# Interface mutations in a nanobody directed at a ParD family antitoxin

The target was a type II toxin-antitoxin system ParD family antitoxin from a Chloroflexota bacterium.

Target sequence: MLEQPAIKALEVIANTLVGTGRYQTQTEAIRGIAIEQVNRKISLYESRVKRFEKKHRANFEIFGKRLRGRATIRQEDEWMEWEAALAMLAAWRNAKKAIEN

Starting nanobody, numbered sequentially along the chain: QVQLQESGGGLVQAGDSLRLSCAASGRISSISTMGWFRQAPGKEREFVAGIRWSSDRTHYADFVKGRFTISRDNVKNTVYLQMNSLKPEDTAVYYCAAYSYKGGGSTADVEVYWGQGTQVTVSS

A model of the two together, with the target as the first chain:
């Protein structure tokens, strides 16, 4: 349960966004704020994944197939870093779906 | 579906050790990697350690290398995180993650399953 001062702060920014014309209702403003933050995170991790794709000239599936059973320690480090980036991307995409439902 | 159950968190003093456990159940045959993330108050969840399910290969975030060790038990389908020399900065909720690889070339080629998290609090 959110504390009353935190709810009040959210109401103030949402009402300002409605009053200045960015959103039509307080509910839309609150959802919009949440979606904007989630989209920012999705873009961050999408960029990180794209850097791995460019670096290795492969998508994740192809990269993993190249390394299966024969990855060096350094290649395994890269593989797990890429997996961790995909995990964070998936988490934020799931958050977006939960907000939009 | 894969279910992950973490345990082993608690309140400890700086310098202490803790061992976290994460048991996997359900449709576990497609799991490729298991690992740990953590989320400190006011910060984003971050990778801590991972272990390739089919091998002994491990990877650690730079900030915990040397203090933490990830290991696994194939019979129990469980991974462990041994955390030594704990610091107040290690205070976080620790999440187990399991990565299931799907072929087919989609932009989201891995499915990730998360546990509920276990609190680790390190007092000074």
């Amino acid at each position: 349960m959110l504390e009353q001062p935190a709810i009040k702060a959210l109401e103030v920014i949402a009402n300002t966004l409605v009053g200045t014309g960015r959103y039509q209702t307080q509910t839309e403003a609150i959802r919009g704020i949440a979606i904007e933050q989630v989209n920012r995170k999705i873009s961050l991790y999408e960029s990180r994944v794209k850097r791995f794709e460019k670096k290795h000239r492969a998508n994740f599936e192809i990269f993993g197939k190249r390394l299966r059973g024969r990855a060096t320690i350094r290649q395994e480090d890269e593989w797990m870093e890429w997996e961790a980036a995909l995990a964070m991307l998936a988490a934020w995409r799931n958050a977006k779906k939960a907000i939009e439902n | 579906q894969v279910q992950l159950q973490e345990s082993g968190g608690g309140l400890v003093q700086a310098g202490d050790s803790l061992r976290l456990s994460c048991a996997a159940s359900g449709r576990i045959s497609s799991i490729s990697t298991m690992g740990w993330f953590r989320q400190a108050p006011g910060k984003e969840r971050e990778f801590v350690a991972g272990i390739r399910w089919s091998s002994d290969r491990t990877h650690y975030a730079d900030f915990v290398k040397g203090r933490f060790t990830i290991s696994r038990d194939n019979v129990k389908n469980t991974v462990y995180l041994q955390m030594n020399s704990l610091k107040p900065e290690d205070t976080a909720v620790y999440y187990c993650a399991a990565y299931s690889y799907k072929g087919g070339g989609s932009t989201a080629d891995v499915e990730v399953y998360w546990g509920q998290g276990t609190q680790v609090t390190v007092s000074s």

All structures and effects on binding described here were computed by a structure prediction model, and none was measured in the laboratory.

## CDR1 and CDR3 beside target Glu83 and Glu61

The first candidate mutated binder Ser32 to Asn in CDR1 and Gly103 to Arg in CDR3, and it outperformed the starting design in silico. Ser32 had grazed target Glu83, and Gly103 had grazed target Glu61. Neither new residue held a consistent contact in this model, so the contacts did not explain the gain. Both mutations were kept, and the candidate became the reference, the best design so far and the basis for further mutation.

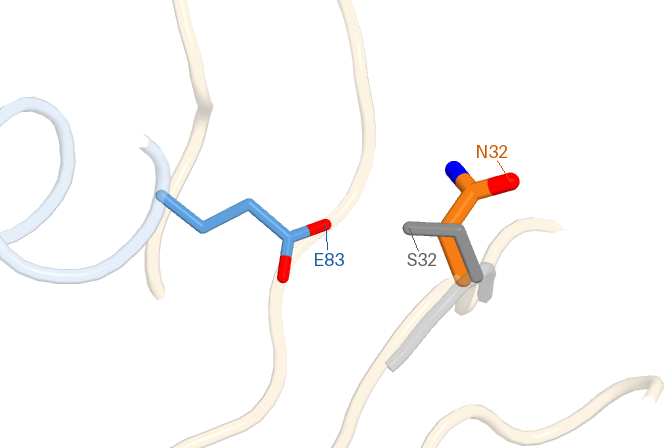
Binder Ser32 to Asn, with the old side chain in gray, the new one in orange and target Glu83 in blue. The close-ups each come from a single predicted structure, whose polar contacts are dashed; the text goes by what most predictions agree on, which may be fewer bonds.

The second candidate combined Ser106 to Gly, Ala108 to Leu and Glu111 to Lys in the binder's CDR3, a set that was predicted to be helpful. Ala108 had only brushed target Leu86, whereas the longer leucine packed against target Glu61. Position 106 went from no consistent contact to a faint one with the same glutamate, and position 111 had no stable partner before or after. A more flexible loop with a larger nonpolar side chain may have settled more closely on the target, although the contributions could not be separated. All three mutations entered the reference.

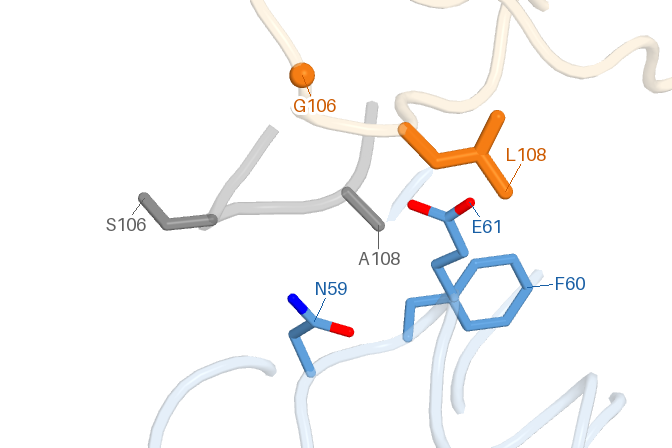
Binder Ala108 to Leu and Ser106 to Gly, shown with target Asn59, Phe60 and Glu61.

## CDR2 and CDR3 around target Met80

The third candidate changed binder Gly50 to Asp, Tyr101 to Arg and Leu108 to Val, and it underperformed the reference in silico by a wide margin. Gly50 in CDR2 had lain just within reach of target Met80. In CDR3, Tyr101 had packed against target Phe60 and Glu83 and hydrogen-bonded to the latter, while Leu108 had rested on target Glu61. The mutant could not be placed reliably, leaving its contacts unknown. An added carboxylate near an acidic helix and the loss of the aromatic ring were both plausible causes. The reference was retained.

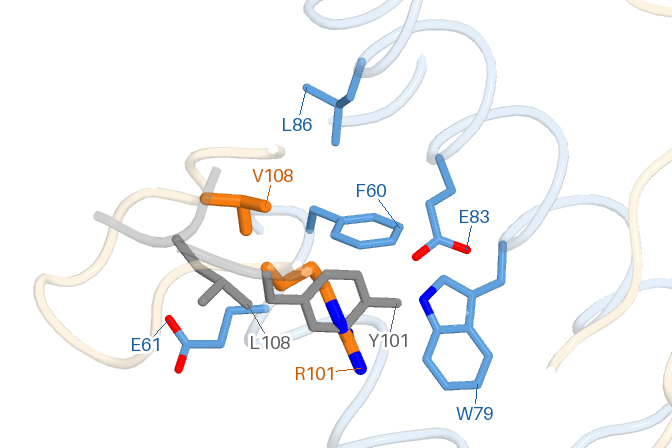
Binder Tyr101 to Arg and Leu108 to Val, shown with target Phe60, Glu61, Trp79, Glu83 and Leu86.

In the fourth candidate, binder Gly50 to Arg and Thr58 to Ile, both in CDR2, were together predicted to be very harmful. The original residues had made only glancing contacts, Gly50 with target Met80 and Thr58 with target Asp77 and Met80. No trustworthy complex emerged, and the pair was dropped. A glycine with little contact can still matter by leaving room for the target, and arginine may have taken up that room.

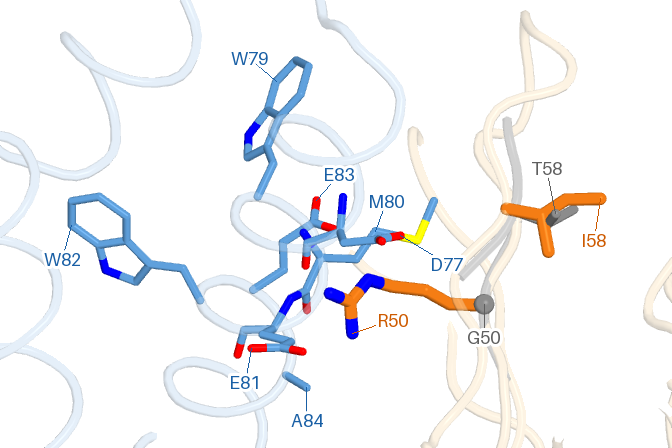
Binder Gly50 to Arg and Thr58 to Ile, overlaid on the reference pose near target Asp77, Met80, Glu81 and Glu83.

The fifth candidate carried binder Arg52 to Val and Arg103 to Tyr, and it greatly underperformed in silico. Arg52 in CDR2 had formed salt bridges with target Glu76 and Glu83 while lying against target Trp79 and Met80. Arg103, though unpaired when first introduced, formed a salt bridge with target Glu61 in the current reference. The mutant's position was uncertain, but neither replacement could supply a positive charge, which suggested a poorer match to this acidic surface. Both arginines stayed.

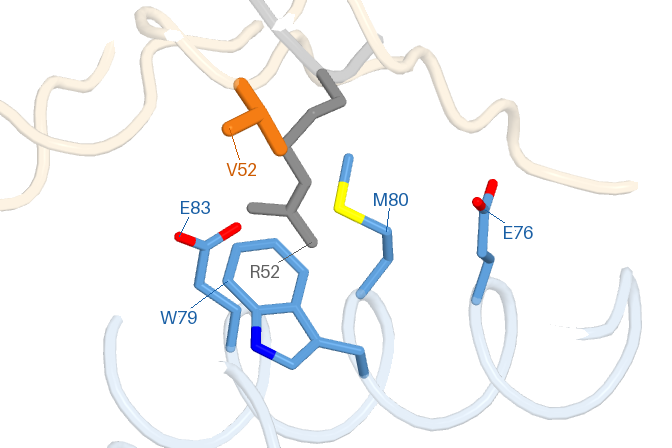
Binder Arg52 to Val, shown with target Glu76, Trp79, Met80 and Glu83.

Binder Thr58 to Arg and Tyr101 to Trp made up the sixth candidate, and the combination was predicted to be strongly harmful. Locally little changed: Arg58 still skimmed target Asp77 and Met80, and Trp101 kept the packing against target Phe60 and Glu83 as well as the hydrogen bond to Glu83.

The differences lay elsewhere. Binder Glu44 lost its packing against target Met88 and its hydrogen bond to target Trp92, and binder Arg57 lost its hydrogen bond to the backbone of target Ala71. Meanwhile, binder Leu108 gained packing against target Phe60 and Leu86, as did binder Trp114 against target Ala91. The bulkier side chains may have shifted the whole nanobody, trading hydrogen bonds for packing that did not compensate. Neither mutation was kept.

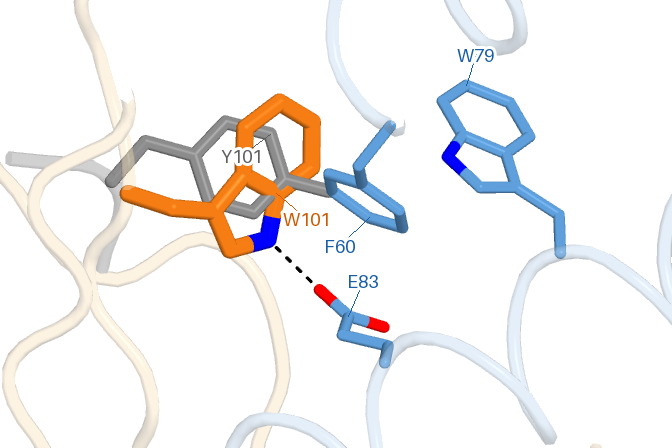
Binder Tyr101 to Trp, shown with target Phe60, Trp79 and Glu83.

The seventh candidate, with binder Arg52 to Ser and Tyr99 to Leu, underperformed severely in silico. In the reference, Arg52 bridged target Glu76 and Glu83, and Tyr99 in CDR3 lay against target Glu83 and Ala87. No dependable pose was obtained for the mutant. Serine lacks the reach and charge of arginine, and leucine lacks the flat face of tyrosine, so either loss could have contributed. The reference stood.

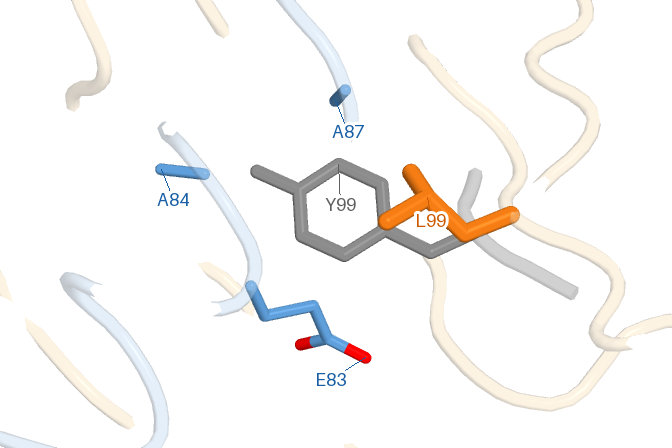
Binder Tyr99 to Leu, shown with target Glu83, Ala84 and Ala87.

The eighth candidate mutated neighbouring CDR2 residues, Gly50 to Leu and Ile51 to Ala, a change predicted to be highly harmful. Both original residues had been in marginal contact with target Met80, and the new contacts could not be established. Leucine may have crowded the target helix. Because the isoleucine at this position usually points into a nanobody's core, shortening it may also have loosened the support for CDR2. Both mutations were discarded.

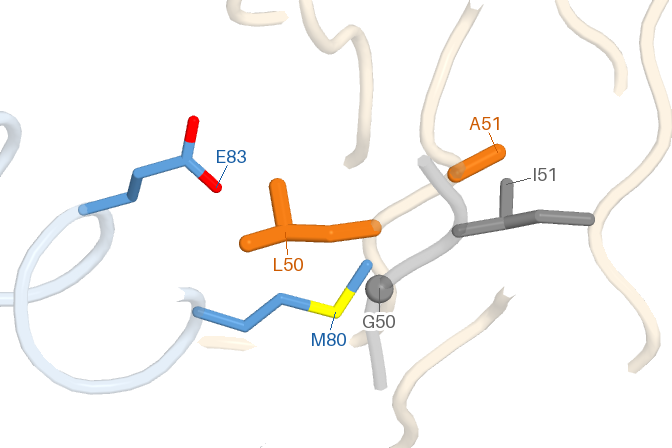
Binder Gly50 to Leu and Ile51 to Ala, shown with target Met80 and Glu83.

## The three loops across target Glu83 and Phe60

The ninth candidate introduced binder Thr33 to Ile and Lys111 to Gln, and it outperformed the reference in silico. Thr33 in CDR1 had hydrogen-bonded to target Glu83. Isoleucine gave up that bond and packed against both target Met80 and Glu83, while binder Leu108 gained packing against target Phe60. Position 111 remained without a stable partner.

Nonpolar contact with the methionine may have been worth more than the hydrogen bond, particularly as binder Arg52 and Tyr101 still offered polar partners to target Glu83. An effect of the charge removed at position 111 could not be excluded. This candidate became the reference.

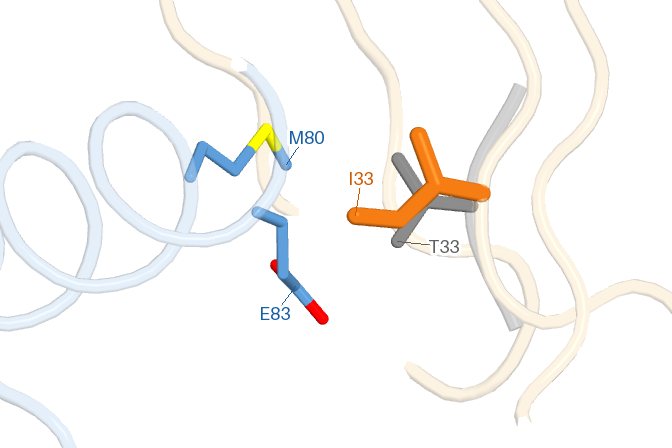
Binder Thr33 to Ile, shown with target Met80 and Glu83.

In the tenth candidate, the CDR3 mutations Tyr101 to Leu, Leu108 to Arg and Val112 to Leu were jointly predicted to be very harmful. Tyr101 and Leu108 had both lain against target Phe60, and Val112 against target Ala87. The model found no convincing arrangement for the mutant. The mutations removed the hydroxyl that had bonded to target Glu83, put a charge at a nonpolar contact and added bulk opposite the alanine, any of which might have disturbed the fit. None was adopted.

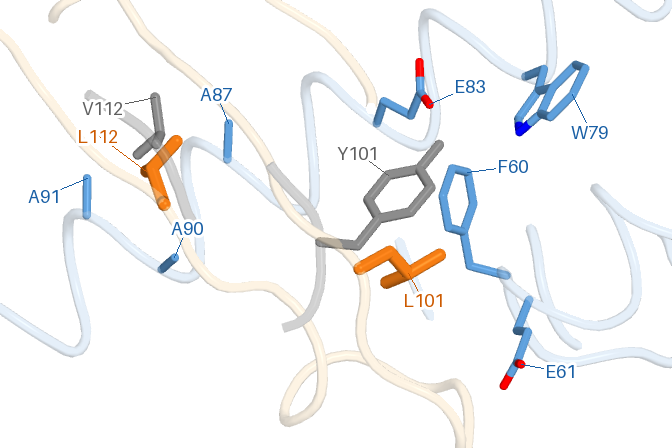
Binder Val112 to Leu and Tyr101 to Leu, shown with target residues including Phe60, Glu83, Ala87 and Ala91.

The eleventh candidate changed Arg52 to Lys and Arg57 to Leu in the binder's CDR2, and it underperformed heavily in silico. Arg52 had paired with target Glu76 and Glu83, while Arg57 had packed against target Glu76 and hydrogen-bonded to the backbone of target Ala71. The new pose was too uncertain to interpret. Lysine preserves the charge but lacks the broad guanidinium group suited to spanning carboxylates, and a leucine side chain cannot donate a hydrogen bond. Which loss mattered more was unresolved, and the reference was unchanged.

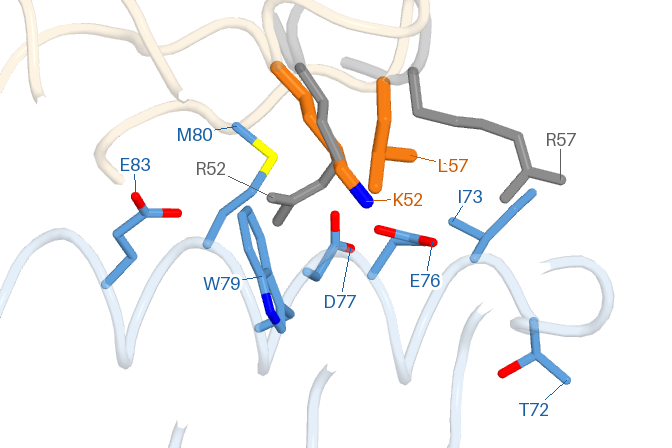
Binder Arg52 to Lys and Arg57 to Leu, shown with target residues including Ile73, Glu76, Trp79 and Glu83.

The twelfth candidate returned binder Ile33 to Thr and mutated Leu108 to Phe, and it underperformed the reference in silico. Thr33 recovered its hydrogen bond to target Glu83 and packed against that residue, but lost the packing with target Met80. Phe108 met target Phe60 and Glu61, as leucine had. Elsewhere, binder Arg103 came close to the like-charged target Lys65, binder Val110 gained packing against target Phe60 while losing it against Ala87, and binder Tyr99 lost its packing with target Ala84. The result was consistent with a preference for isoleucine at position 33, although a rearrangement of CDR3 around the larger ring could also have explained it. The reference kept Ile33 and Leu108.

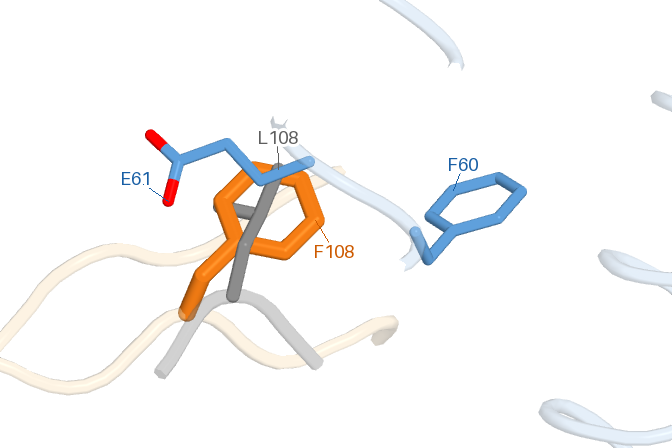
Binder Leu108 to Phe, shown with target Phe60 and Glu61.

Binder Arg52 to Phe, Tyr101 to Phe and Leu108 to His formed the thirteenth candidate and were together predicted to be severely harmful. The mutant had no well-defined position on the target. Phenylalanine could reproduce neither the salt bridges from Arg52 to target Glu76 and Glu83 nor the hydrogen bond from Tyr101 to Glu83, and histidine was more polar than the leucine beside target Phe60. Depriving target Glu83 of polar partners was a plausible cause, and the candidate was set aside.

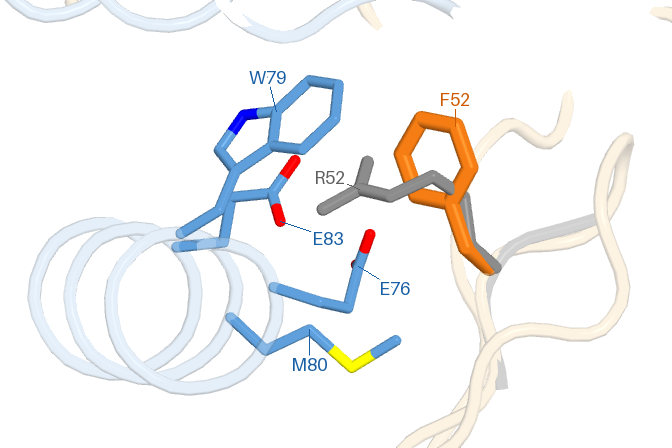
Binder Arg52 to Phe, overlaid on the reference pose with target Glu76, Trp79, Met80 and Glu83.

## Positions along the target helix from Glu76 to Ala87

The fourteenth candidate carried binder Ile33 to His and Ile51 to Arg, and it underperformed in silico by a large margin. Ile33 had packed against target Met80 and Glu83, whereas Ile51 had scarcely reached Met80. With no reliable model of the new complex, the explanation remained tentative: histidine may have suited the methionine poorly, and a charge at the normally inward-facing position 51 may have distorted CDR2. Both isoleucines were retained.

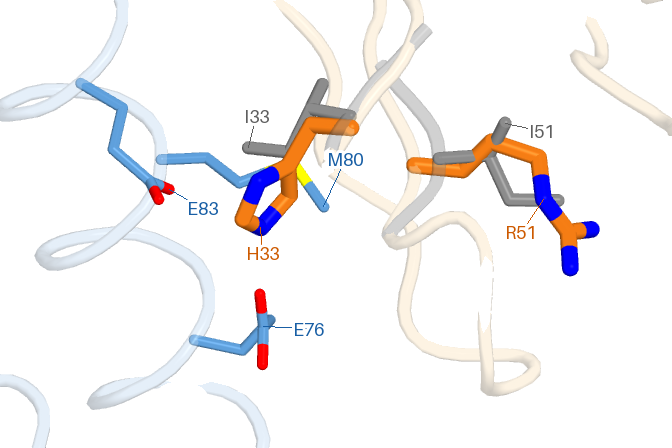
Binder Ile33 to His and Ile51 to Arg, overlaid on the reference pose with target Glu76, Met80 and Glu83.

In the fifteenth candidate, the pairing of binder Thr58 to Tyr with Leu108 to Lys was predicted to be strongly harmful. Thr58 had sat at the fringe of target Glu76, Asp77 and Met80, and Leu108 had packed against target Phe60 and Glu61. Although lysine could in principle pair with Glu61, the mutant was not placed with any certainty. The site may have favored nonpolar packing, or tyrosine may have been too large at position 58. Neither mutation was carried forward.

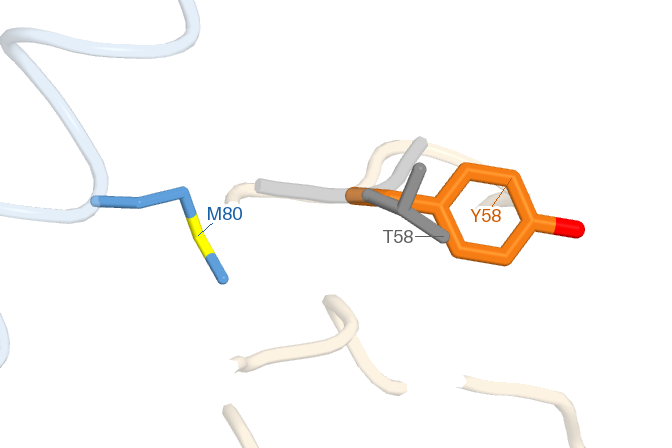
Binder Thr58 to Tyr, shown with target Met80.

The sixteenth candidate combined binder Ile33 to Thr, Gly50 to Tyr and Arg57 to Lys, and it greatly underperformed in silico. Ile33 had packed against target Met80, Gly50 had lightly touched it, and Arg57 had bonded to the backbone of target Ala71. The replacements' contacts could not be assigned, and the reference stood. Acidic, basic, aliphatic and aromatic residues at position 50 had now all accompanied large predicted losses. This suggested a lack of space, though none had been tested alone.

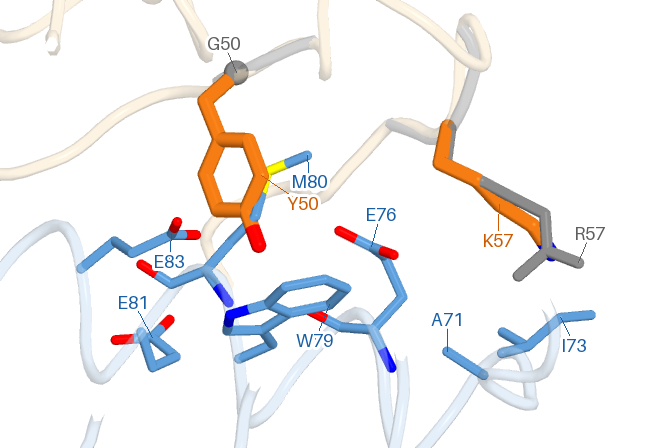
Binder Arg57 to Lys and Gly50 to Tyr, overlaid on the reference pose near target Ala71, Glu76, Met80 and Glu83.

The seventeenth candidate mutated binder Ile33 to Pro and Tyr99 to Gly, a combination predicted to be very harmful. Ile33 had covered target Met80 and Glu83, and Tyr99 had extended across target Glu83, Ala84 and Ala87. No credible pose was found. Glycine removed the ring entirely and proline restricted the backbone, so both packing and loop shape may have suffered. The mutations were not kept.

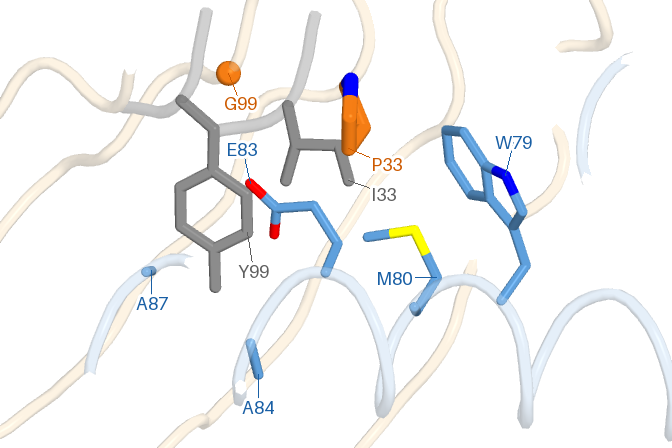
Binder Ile33 to Pro and Tyr99 to Gly, shown with target Trp79, Met80, Glu83, Ala84 and Ala87.

## The interface as a whole

The ninth candidate was the best design overall. It far outperformed the starting nanobody in silico, and its interface was predicted with confidence. Relative to the start, it carried Ser32 to Asn, Thr33 to Ile, Gly103 to Arg, Ser106 to Gly, Ala108 to Leu and Glu111 to Gln.

Final sequence: QVQLQESGGGLVQAGDSLRLSCAASGRISSINIMGWFRQAPGKEREFVAGIRWSSDRTHYADFVKGRFTISRDNVKNTVYLQMNSLKPEDTAVYYCAAYSYKRGGGTLDVQVYWGQGTQVTVSS

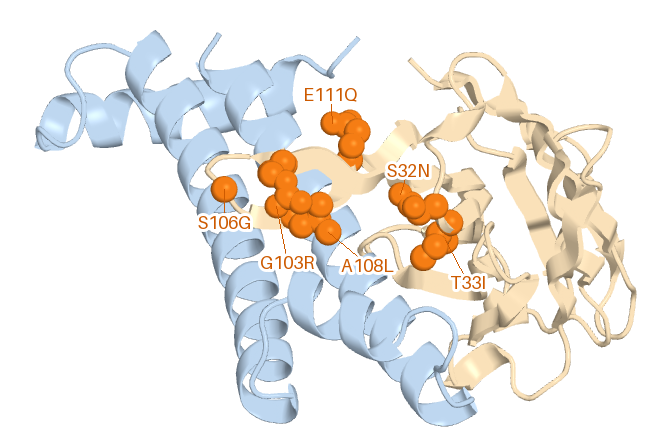
The final complex, with the target in pale blue, the binder in pale orange and side chains that differ from the start as orange spheres.

The predictions favored a binder that met the target's acidic residues with arginines and hydrogen-bond donors. Binder Arg52 spanned target Glu76 and Glu83, Tyr101 bonded to target Glu83, Arg103 paired with target Glu61, and Arg57 lay on target Glu76 while reaching the backbone of Ala71. Alongside these, they favored moderately sized nonpolar side chains, with Ile33 on target Met80 and Leu108 on target Phe60, and the ring of Tyr99 over target Ala84 and Ala87.

Other modelled contacts were never tested by mutation. Binder His59 hydrogen-bonded to target Asp77 and Glu81, and framework Glu44 engaged target Lys41, Tyr45 and Trp92. Binder Phe37, Phe47, Val110 and Trp114 covered the nonpolar target surface from Ala84 to Ala91.

The predictions disfavored candidates that added a side chain at binder Gly50, enlarged Thr58, replaced Ile51, Arg52, Arg57, Tyr99 or Tyr101, or moved away from Ile33 and Leu108, even when the substitution was conservative. Because every candidate carried more than one mutation, these preferences were better supported for the combinations than for any single position.